Scientist: A tryptophan in a target loop stands out at this site, beside a stretch of exposed strands. The target is a 3-hydroxyacyl-CoA dehydrogenase from Pseudomonadota, possibly just one domain of it.

Target sequence: MAIFRCRTDGSELTALLRTGRWPEDMGDVLRHCVGIALDVPNGYLYWTQKGPPDGGLGRIFRMRLDMPPGATAETRTDVALLLDKLPEPIDLEIDHARQQLYWTDRGDPAVGGNSLNRADITPAGLTQQQVLATGLKEGIGLTLDLQQRRAFVSDLSGAIRAVPMDGGTFTTVHQCSGLTTGLIFLPGSG

Starting 65-residue minibinder: LDLPNGKILAYNVNVRFEPNGFAFFPGDPDFVDDEDYEKLTEEELVEKTIKKIQKILEKIKELEK

Modelled complex:
């Protein structure tokens, strides 16, 4: 169980972080990575470990995208815990220009789940954490439209929601026939 | 999904793209894809996941034309 990185052709496959042994640890939900975001210009990787449902043990981490000299996926020491005790964080994305981290959380709505969230990225961690939207029906996948400043969130019903990146009322822009967990927004050529 | 200012591609893999590669967590978060994925070795799981991501990347390239 690890986060991996490779070239588009599959070459240079590298384990970046080992969170457990496959398959021995696959039943330990505290070891599960579910979302990844890359800040390539600044050389960081962000990820979530959602924890058990309703457990309030969800976490967001950051580490260098490149392996530190002499480190391995098992021995690296640059893993930073950014947030903990989250309801159930799932996916995340970065507005690189503004250095803001966005993430979905599908946990208990009474304690901040079913939400889209944002925080400012700083060298010391995250600041100015806020909830941008609530009432998302177990939001999972996340992608950003930086041109119109909308976040697209998929959910367990197959809906895709558009959420203003600065907060506000979301709308449903599409209903898929099946479950979708990953999204990417591809800007138009114009 | 076509929008006035772009497109959304949906998929069921934990991946993020960079200019010449991608970072990912191997496996399929969708329970209906392959009920035997737990029987794979880590190498087999990773290779299968890379092939899925490469198909997604090909589709991205087609949509950006």
């Amino acid at each position: 169980m690890a986060i991996f990185r490779c070239r588009t052709d599959g070459s240079e496959l590298t384990a970046l972080l080992r969170t457990g042994r496959w398959p021995e640890d696959m039943g330990d939900v505290l070891r599960h990575c579910v979302g990844i975001a890359l800040d390539v210009p600044n050389g960081y990787l962000y990820w979530t470990q959602k924890g058990p449902p309703d457990g309030g043990l969800g976490r967001i981490f950051r580490m260098r995208l490149d392996m530190p000299p002499g480190a391995t996926a098992e021995t690296r020491t640059d893993v930073a815990l950014l947030l903990d005790k989250l309801p159930e964080p799932i996916d995340l994305e970065i507005d690189h220009a503004r250095q803001q981290l966005y993430w979905t959380d599908r946990g208990d709505p009474a304690v901040g789940g079913n939400s889209l969230n944002r925080a400012d990225i700083t060298p010391a961690g995250l600041t100015q954490q806020q909830v941008l939207a609530t009432g998302l029906k177990e939001g999972i996948g996340l992608t950003l439209d930086l041109q119109q400043r909308r976040a697209f969130v998929s959910d367990l019903s197959g809906a895709i929601r558009a959420v203003p990146m600065d907060g506000g009322t979301f709308t449903t822009v599409h209903q898929c026939s099946g479950l979708t967990t990953g999204l990417i927004f591809l800007p138009g050529s114009g | 999904l076509d929008l006035p200012n772009g497109k959304i591609l949906a998929y069921n893999v934990n991946v993020r793209f960079e200019p010449n590669g991608f970072a990912f967590f191997p496996g399929d978060p969708d329970f209906v894809d392959d009920e035997d994925y737990e029987k794979l070795t880590e190498e087999e799981l990773v290779e299968k996941t890379i092939k899925k991501i490469q198909k997604i990347l090909e589709k991205i390239k087609e949509l950006e034309k």

Colleague: That is the target's Trp22, and the binder also pairs its strands with the target's around Phe4 and Ile184. All structures and outcomes here are computed, so binding is a model's forecast rather than a measurement.

Scientist: The first round makes the binder replacement Asn14→Ser. This loop asparagine only grazes the target's Cys33, Val34 and Ile36.

Colleague: Predicted affinity holds steady, so the starting design remains the running best. Serine hydrogen-bonds to the target's Val34 backbone, to no evident benefit.

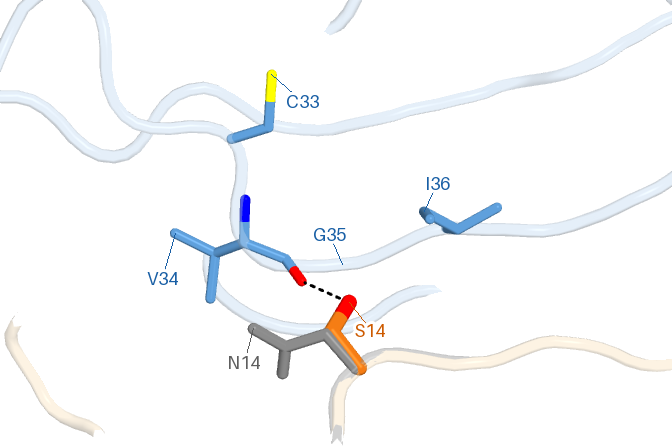
Asn14→Ser near the target's Cys33, Val34 and Ile36, with the old side chain gray, the new one orange and target residues blue. The close-ups each come from a single predicted structure, whose polar contacts are dashed; the text counts only contacts that most of the models share.

Scientist: What about Leu9→Val with Ala23→Val? Both sit in strands, Leu9 pairing with the target's Ile184 and Ala23 resting on its Leu38.

Colleague: Predicted affinity rises, and this becomes the running best. Val9 adds the target's Leu186, while Val23 reaches its Arg5 and Ile36. Valine suits strands and may fill these largely hydrophobic spots better, though neither replacement can be credited alone.

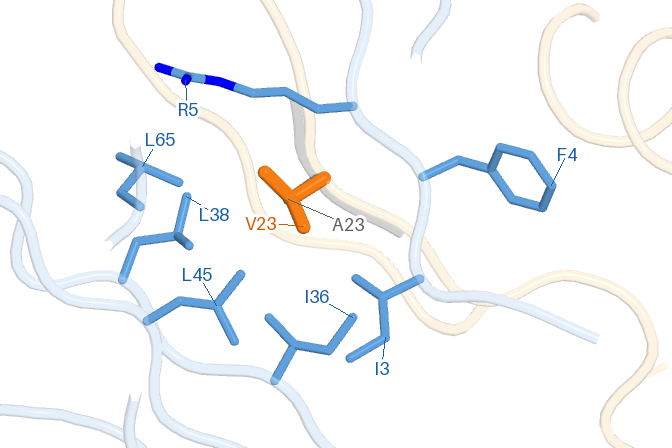
Ala23→Val among the target's Arg5, Ile36 and Leu38.

Scientist: And Gly21→Ile? That strand glycine's backbone hydrogen-bonds to the target's Thr8.

Colleague: It underperforms in silico and is dropped. Isoleucine leans on the target's Arg5, which loses its salt bridge to the binder's Glu18. The added bulk probably disturbs that pair.

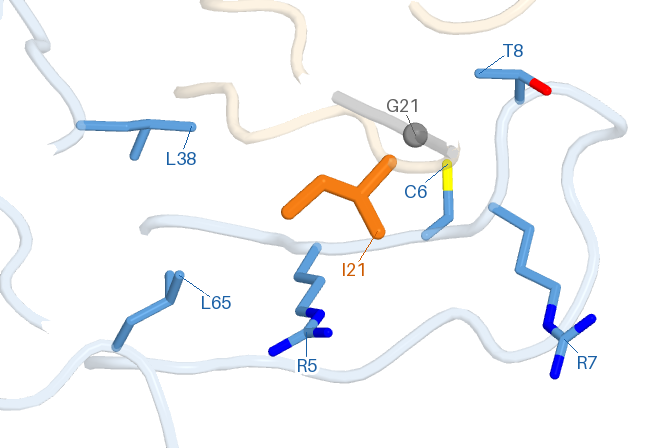
Gly21→Ile beside the target's Arg5 and Thr8.

Scientist: Gly27→Phe changes a loop residue that scarcely reaches the target's Trp22.

Colleague: Predicted affinity is about the same, and the glycine stays. The ring lies against the target's Trp22, Met26 and His32, so extra contact need not mean a gain.

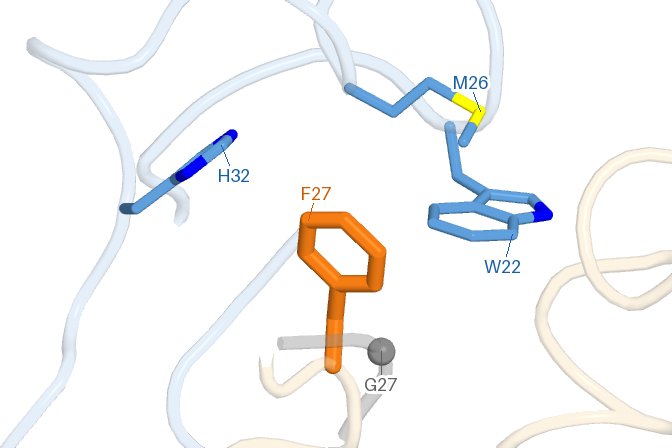
Gly27→Phe with the target's Trp22, Met26 and His32.

Scientist: How does Glu18→Asp fare, shortening the strand residue that pairs with the target's Arg5?

Colleague: Predicted affinity falls, so glutamate is kept. The salt bridge survives, but the binder's Asn20 and Gly21 lose hydrogen bonds to the target's Thr8. Perhaps the shorter chain reaches the arginine only by shifting the nearby turn.

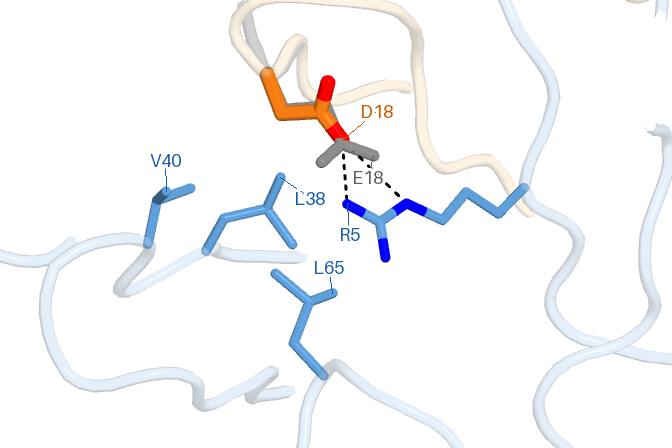
Glu18→Asp facing the target's Arg5.

Scientist: Take Lys7→Phe, Phe22→Met and Glu42→Gln together. Lys7 pairs with the target's Leu186 backbone, and Phe22 lies on its Cys6 and Thr8. Glu42, in the helix, touches its Phe4 and Trp22, hydrogen-bonds to its Met1 and salt-bridges its Arg18.

Colleague: That design is predicted to bind far worse and is discarded. Phe7 and Met22 keep the old contacts, but Gln42 loses the salt bridge and hydrogen bond. The missing charge is a plausible cause, though it isn't isolated.

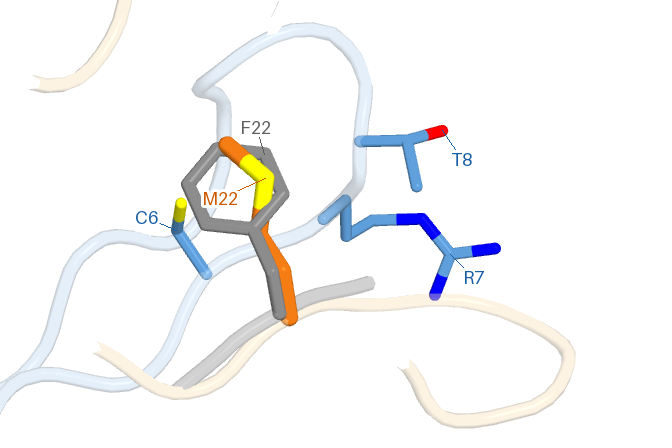
Phe22→Met over the target's Cys6 and Thr8.

Scientist: Phe24→Tyr adds just a hydroxyl. The old ring sits against the target's Phe4 and Leu13, and its backbone pairs with that Phe4.

Colleague: Predicted affinity drops sharply, so phenylalanine stays. Tyrosine loses the pairing and sits instead among the target's Arg5, Leu16, Leu38, Leu45 and Leu65. The original hydrophobic spot may not accept a hydroxyl, forcing a rearrangement.

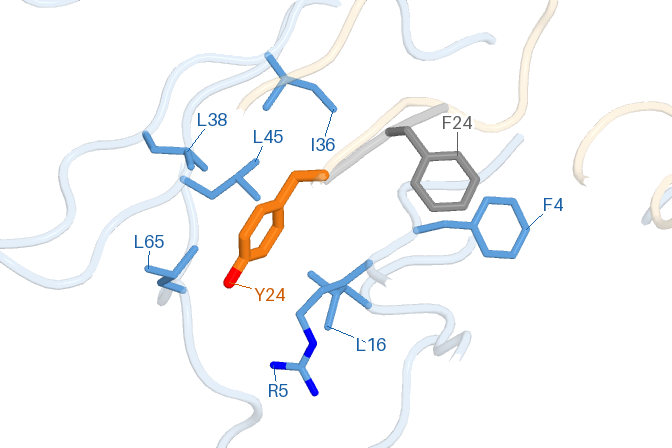
Phe24→Tyr with the target's Phe4, Arg5, Leu16 and Leu38.

Scientist: What of Lys7→Trp with Phe17→Leu? Lys7 has its backbone bond to the target's Leu186, and the strand residue Phe17 just brushes its Leu38.

Colleague: Predicted affinity is much lower, and neither is retained. Trp7 adds side-chain contact with the target's Leu186, and Leu17 meets its Ile184. These contacts don't explain the loss.

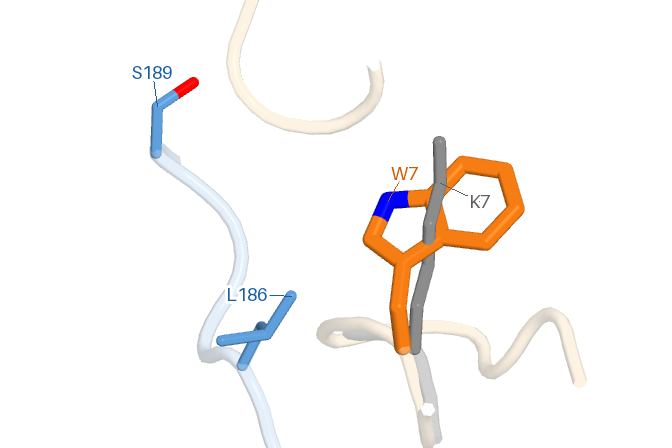
Lys7→Trp near the target's Leu186 and Ser189.

Scientist: Consider Glu18→Val with Tyr37→Asn. Glu18 holds the target's Arg5, and the loop residue Tyr37 covers its Trp22 and Met26.

Colleague: The pair underperforms badly in silico and is set aside. Valine cannot form the salt bridge, and asparagine hardly reaches the tryptophan. Both losses could contribute.

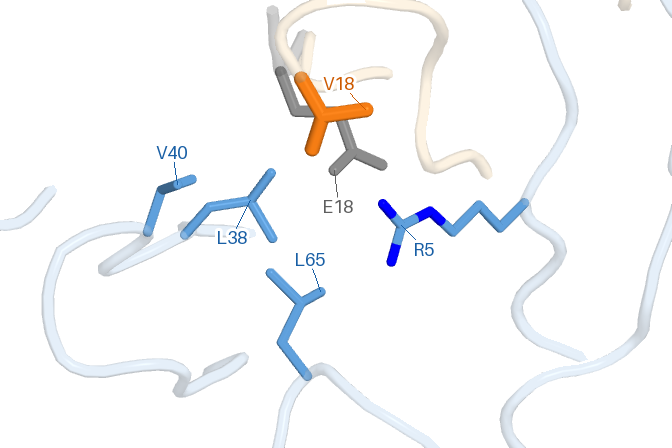
Glu18→Val near the target's Arg5, Leu38 and Val40.

Scientist: And Arg16→Lys? This strand arginine salt-bridges the target's Asp91 and Glu93 and hydrogen-bonds to its Ile36 and Leu92 backbones.

Colleague: Predicted affinity is essentially unchanged, and arginine remains. Lysine makes the same contacts, suggesting that either long, positive side chain suits this acidic site.

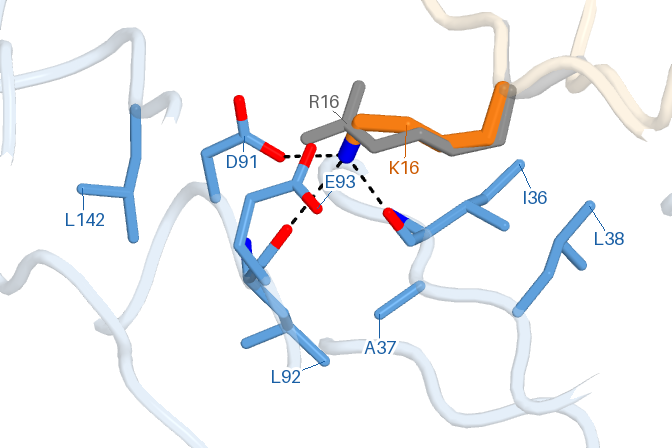
Arg16→Lys beside the target's Ile36, Asp91, Leu92 and Glu93.

Scientist: Phe22→Leu removes the ring lying on the target's Cys6 and Thr8.

Colleague: It is predicted to bind worse, so the ring stays. Leucine touches the same residues, but the binder's Asn20 loses its backbone pairing with the target's Thr8, as in the round containing Met22. The ring may steady this turn.

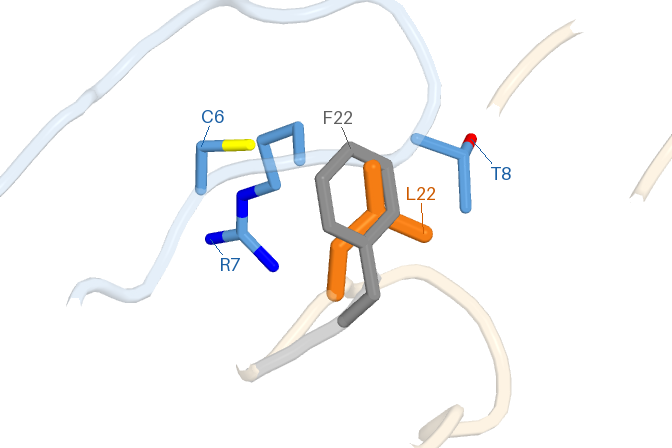
Phe22→Leu over the target's Cys6 and Thr8.

Scientist: What does Glu18→Val do alone, at the salt bridge with the target's Arg5?

Colleague: Predicted affinity is lower, and it isn't kept. Valine makes little contact, so this position seems to need both glutamate's charge and its reach. The fall is smaller than with Tyr37→Asn included, implying that the binder's Tyr37 matters too.

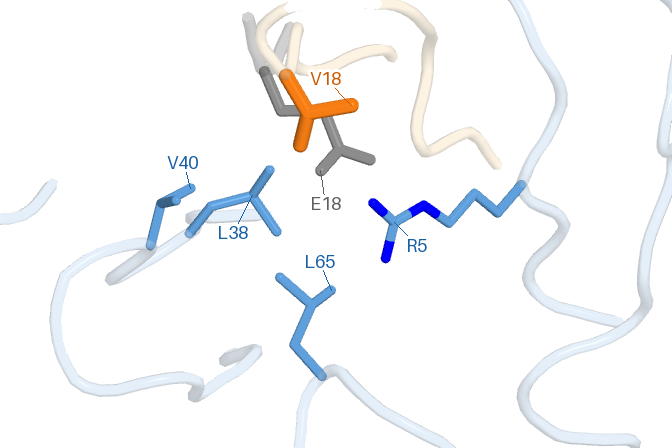
Glu18→Val, on its own, near the target's Arg5 and Leu38.

Scientist: Pro29→Leu alters a loop proline that rests on the target's His32.

Colleague: Predicted affinity falls, and proline is retained. Leucine finds no lasting contact, and the binder's Asp30 loses its salt bridge to the target's Arg106. Proline's rigidity probably holds the loop in place.

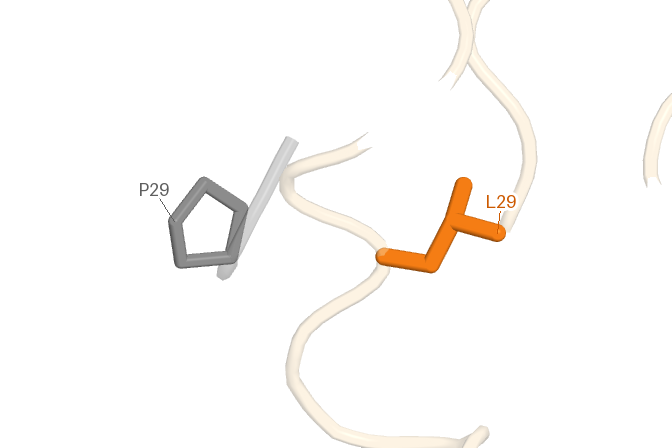
Pro29→Leu, with the old binder laid onto the new pose and no target residue close enough to draw.

Scientist: Glu42→Arg reverses the charge on the residue that bonds to the target's Met1 and Arg18.

Colleague: The design is predicted to bind much worse, so Glu42 stays. Arginine still touches the target's Trp22, but loses the Met1 hydrogen bond and sits near its Arg18. Repulsion is likely, and together with the glutamine round this argues for an acid here.

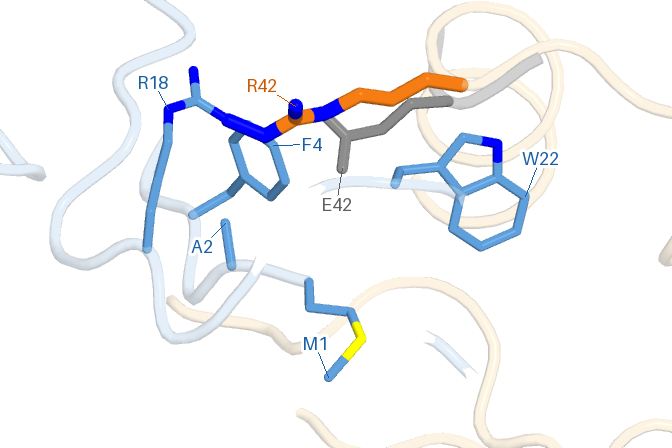
Glu42→Arg near the target's Met1, Arg18 and Trp22.

Scientist: How about Glu18→Trp, Pro26→Tyr and Ile60→Val? Glu18 pairs with the target's Arg5, loop Pro26 touches its Phe4, and helical Ile60 lies on its Ile184 and Leu186.

Colleague: Predicted affinity falls steeply, and the running best stands. Trp18 trades the salt bridge for packing, Tyr26 spreads onto the target's Ala2 and Trp22, and Val60 loses its Ile184. Losing Glu18 probably contributes, but the blame can't be divided.

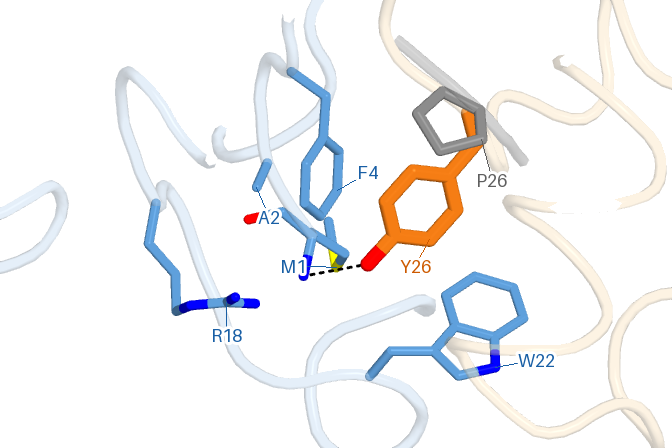
Pro26→Tyr with the target's Ala2, Phe4 and Trp22.

Scientist: Now Ala10→Glu, Gly27→Phe and Glu38→Tyr. Ala10, in a strand, touches the target's Thr180; in the loop, Gly27 skims its Trp22 and Glu38 meets its Met26.

Colleague: This outperforms the running best in silico and takes its place. Glu10 hydrogen-bonds to the target's Thr180, Tyr38 covers its Trp22 and Met26, and Phe27 now contacts its Met1, Ala2, Phe4 and Trp22. Phe27 alone made no difference, so the gain presumably involves the other replacements or their combination with it.

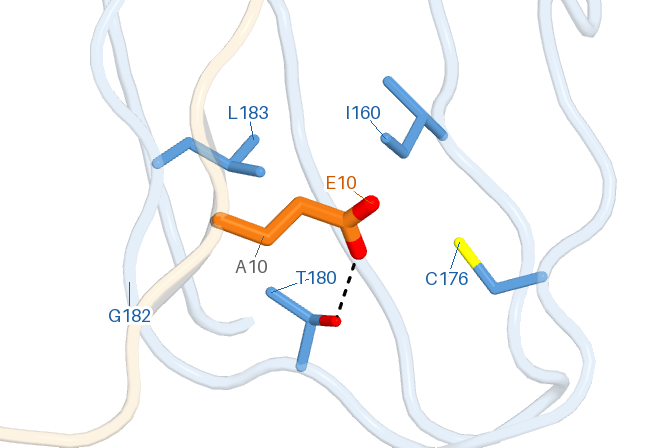
Ala10→Glu beside the target's Ile160, Thr180 and Leu183.

Scientist: Leu1→Met changes the start of the binder's first strand, which touches the target's His174.

Colleague: Predicted affinity is higher, giving a new running best. Methionine keeps that contact and reaches the target's Ile160, as the binder's Glu10 now does. The longer, flexible chain likely covers this hydrophobic surface better.

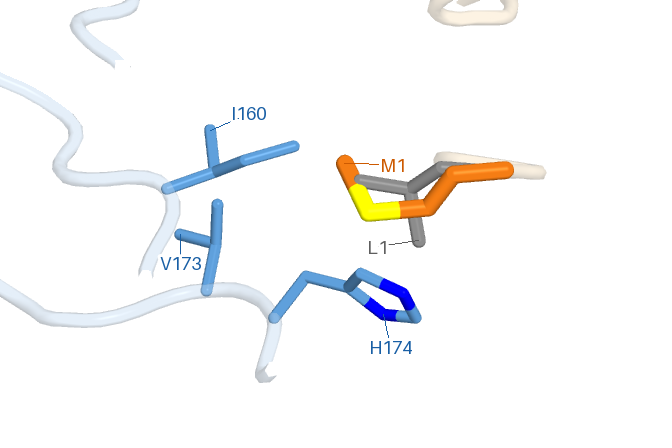
Leu1→Met against the target's Ile160 and His174.

Scientist: And Ile50→Val with Glu64→Leu, both in the helix? Ile50 sits on the target's Cys6 and Leu13, and Glu64 on its Leu186.

Colleague: Predicted affinity stays level, so neither is adopted. Val50 largely loses contact, while Leu64 still touches the target's Leu186. The effects may be small or may cancel.

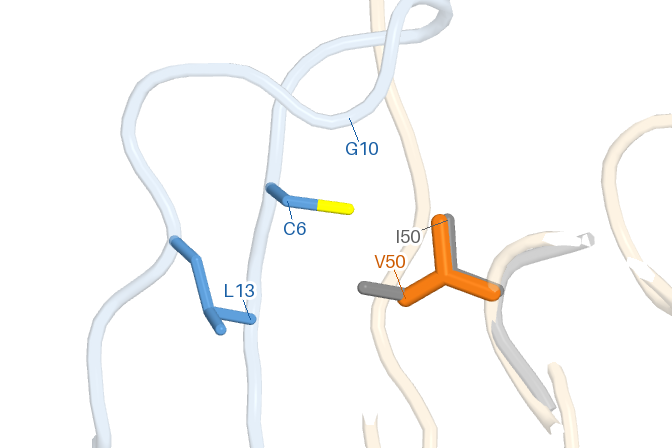
Ile50→Val near the target's Cys6, Gly10 and Leu13.

Scientist: Which design is best overall?

Colleague: The one carrying Leu1→Met, Leu9→Val, Ala10→Glu, Ala23→Val, Gly27→Phe and Glu38→Tyr. It is predicted to bind far better than the start, with a confidently modelled interface.

Final sequence: MDLPNGKIVEYNVNVRFEPNGFVFFPFDPDFVDDEDYYKLTEEELVEKTIKKIQKILEKIKELEK

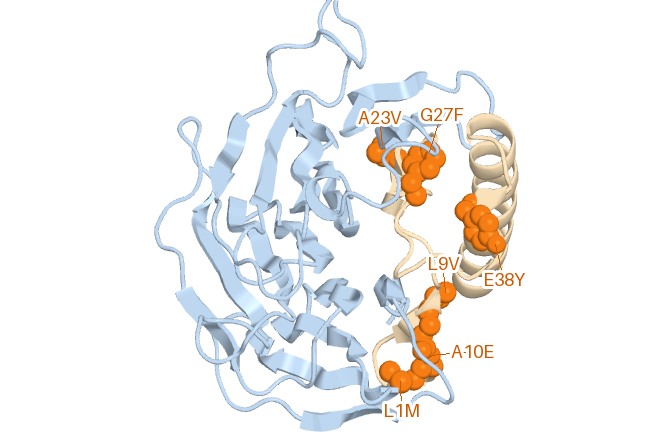
The final complex, with the target pale blue, the binder pale orange and side chains that differ from the start as orange spheres.

Scientist: So what does this target want from a binder?

Colleague: The predictions favor backbone pairing along the target's Phe4 to Thr8 and Gly182 to Leu186, supported by hydrophobic side chains. On the binder, that means phenylalanine at 22 and 24, methionine at 1, and valines at 9 and 23, which were only tried together. They favor complementary charges: glutamate at 18 for the target's Arg5, glutamate at 42 for its Arg18, and arginine or lysine at 16 for its Asp91 and Glu93. The binder's Pro29 and Tyr37 appear worth keeping, and Glu10, Phe27 and Tyr38 help as a set. The predictions argue against bulk at the binder's Gly21, a hydroxyl on its Phe24, shortening or neutralizing its Glu18, and a positive charge facing the target's Arg18.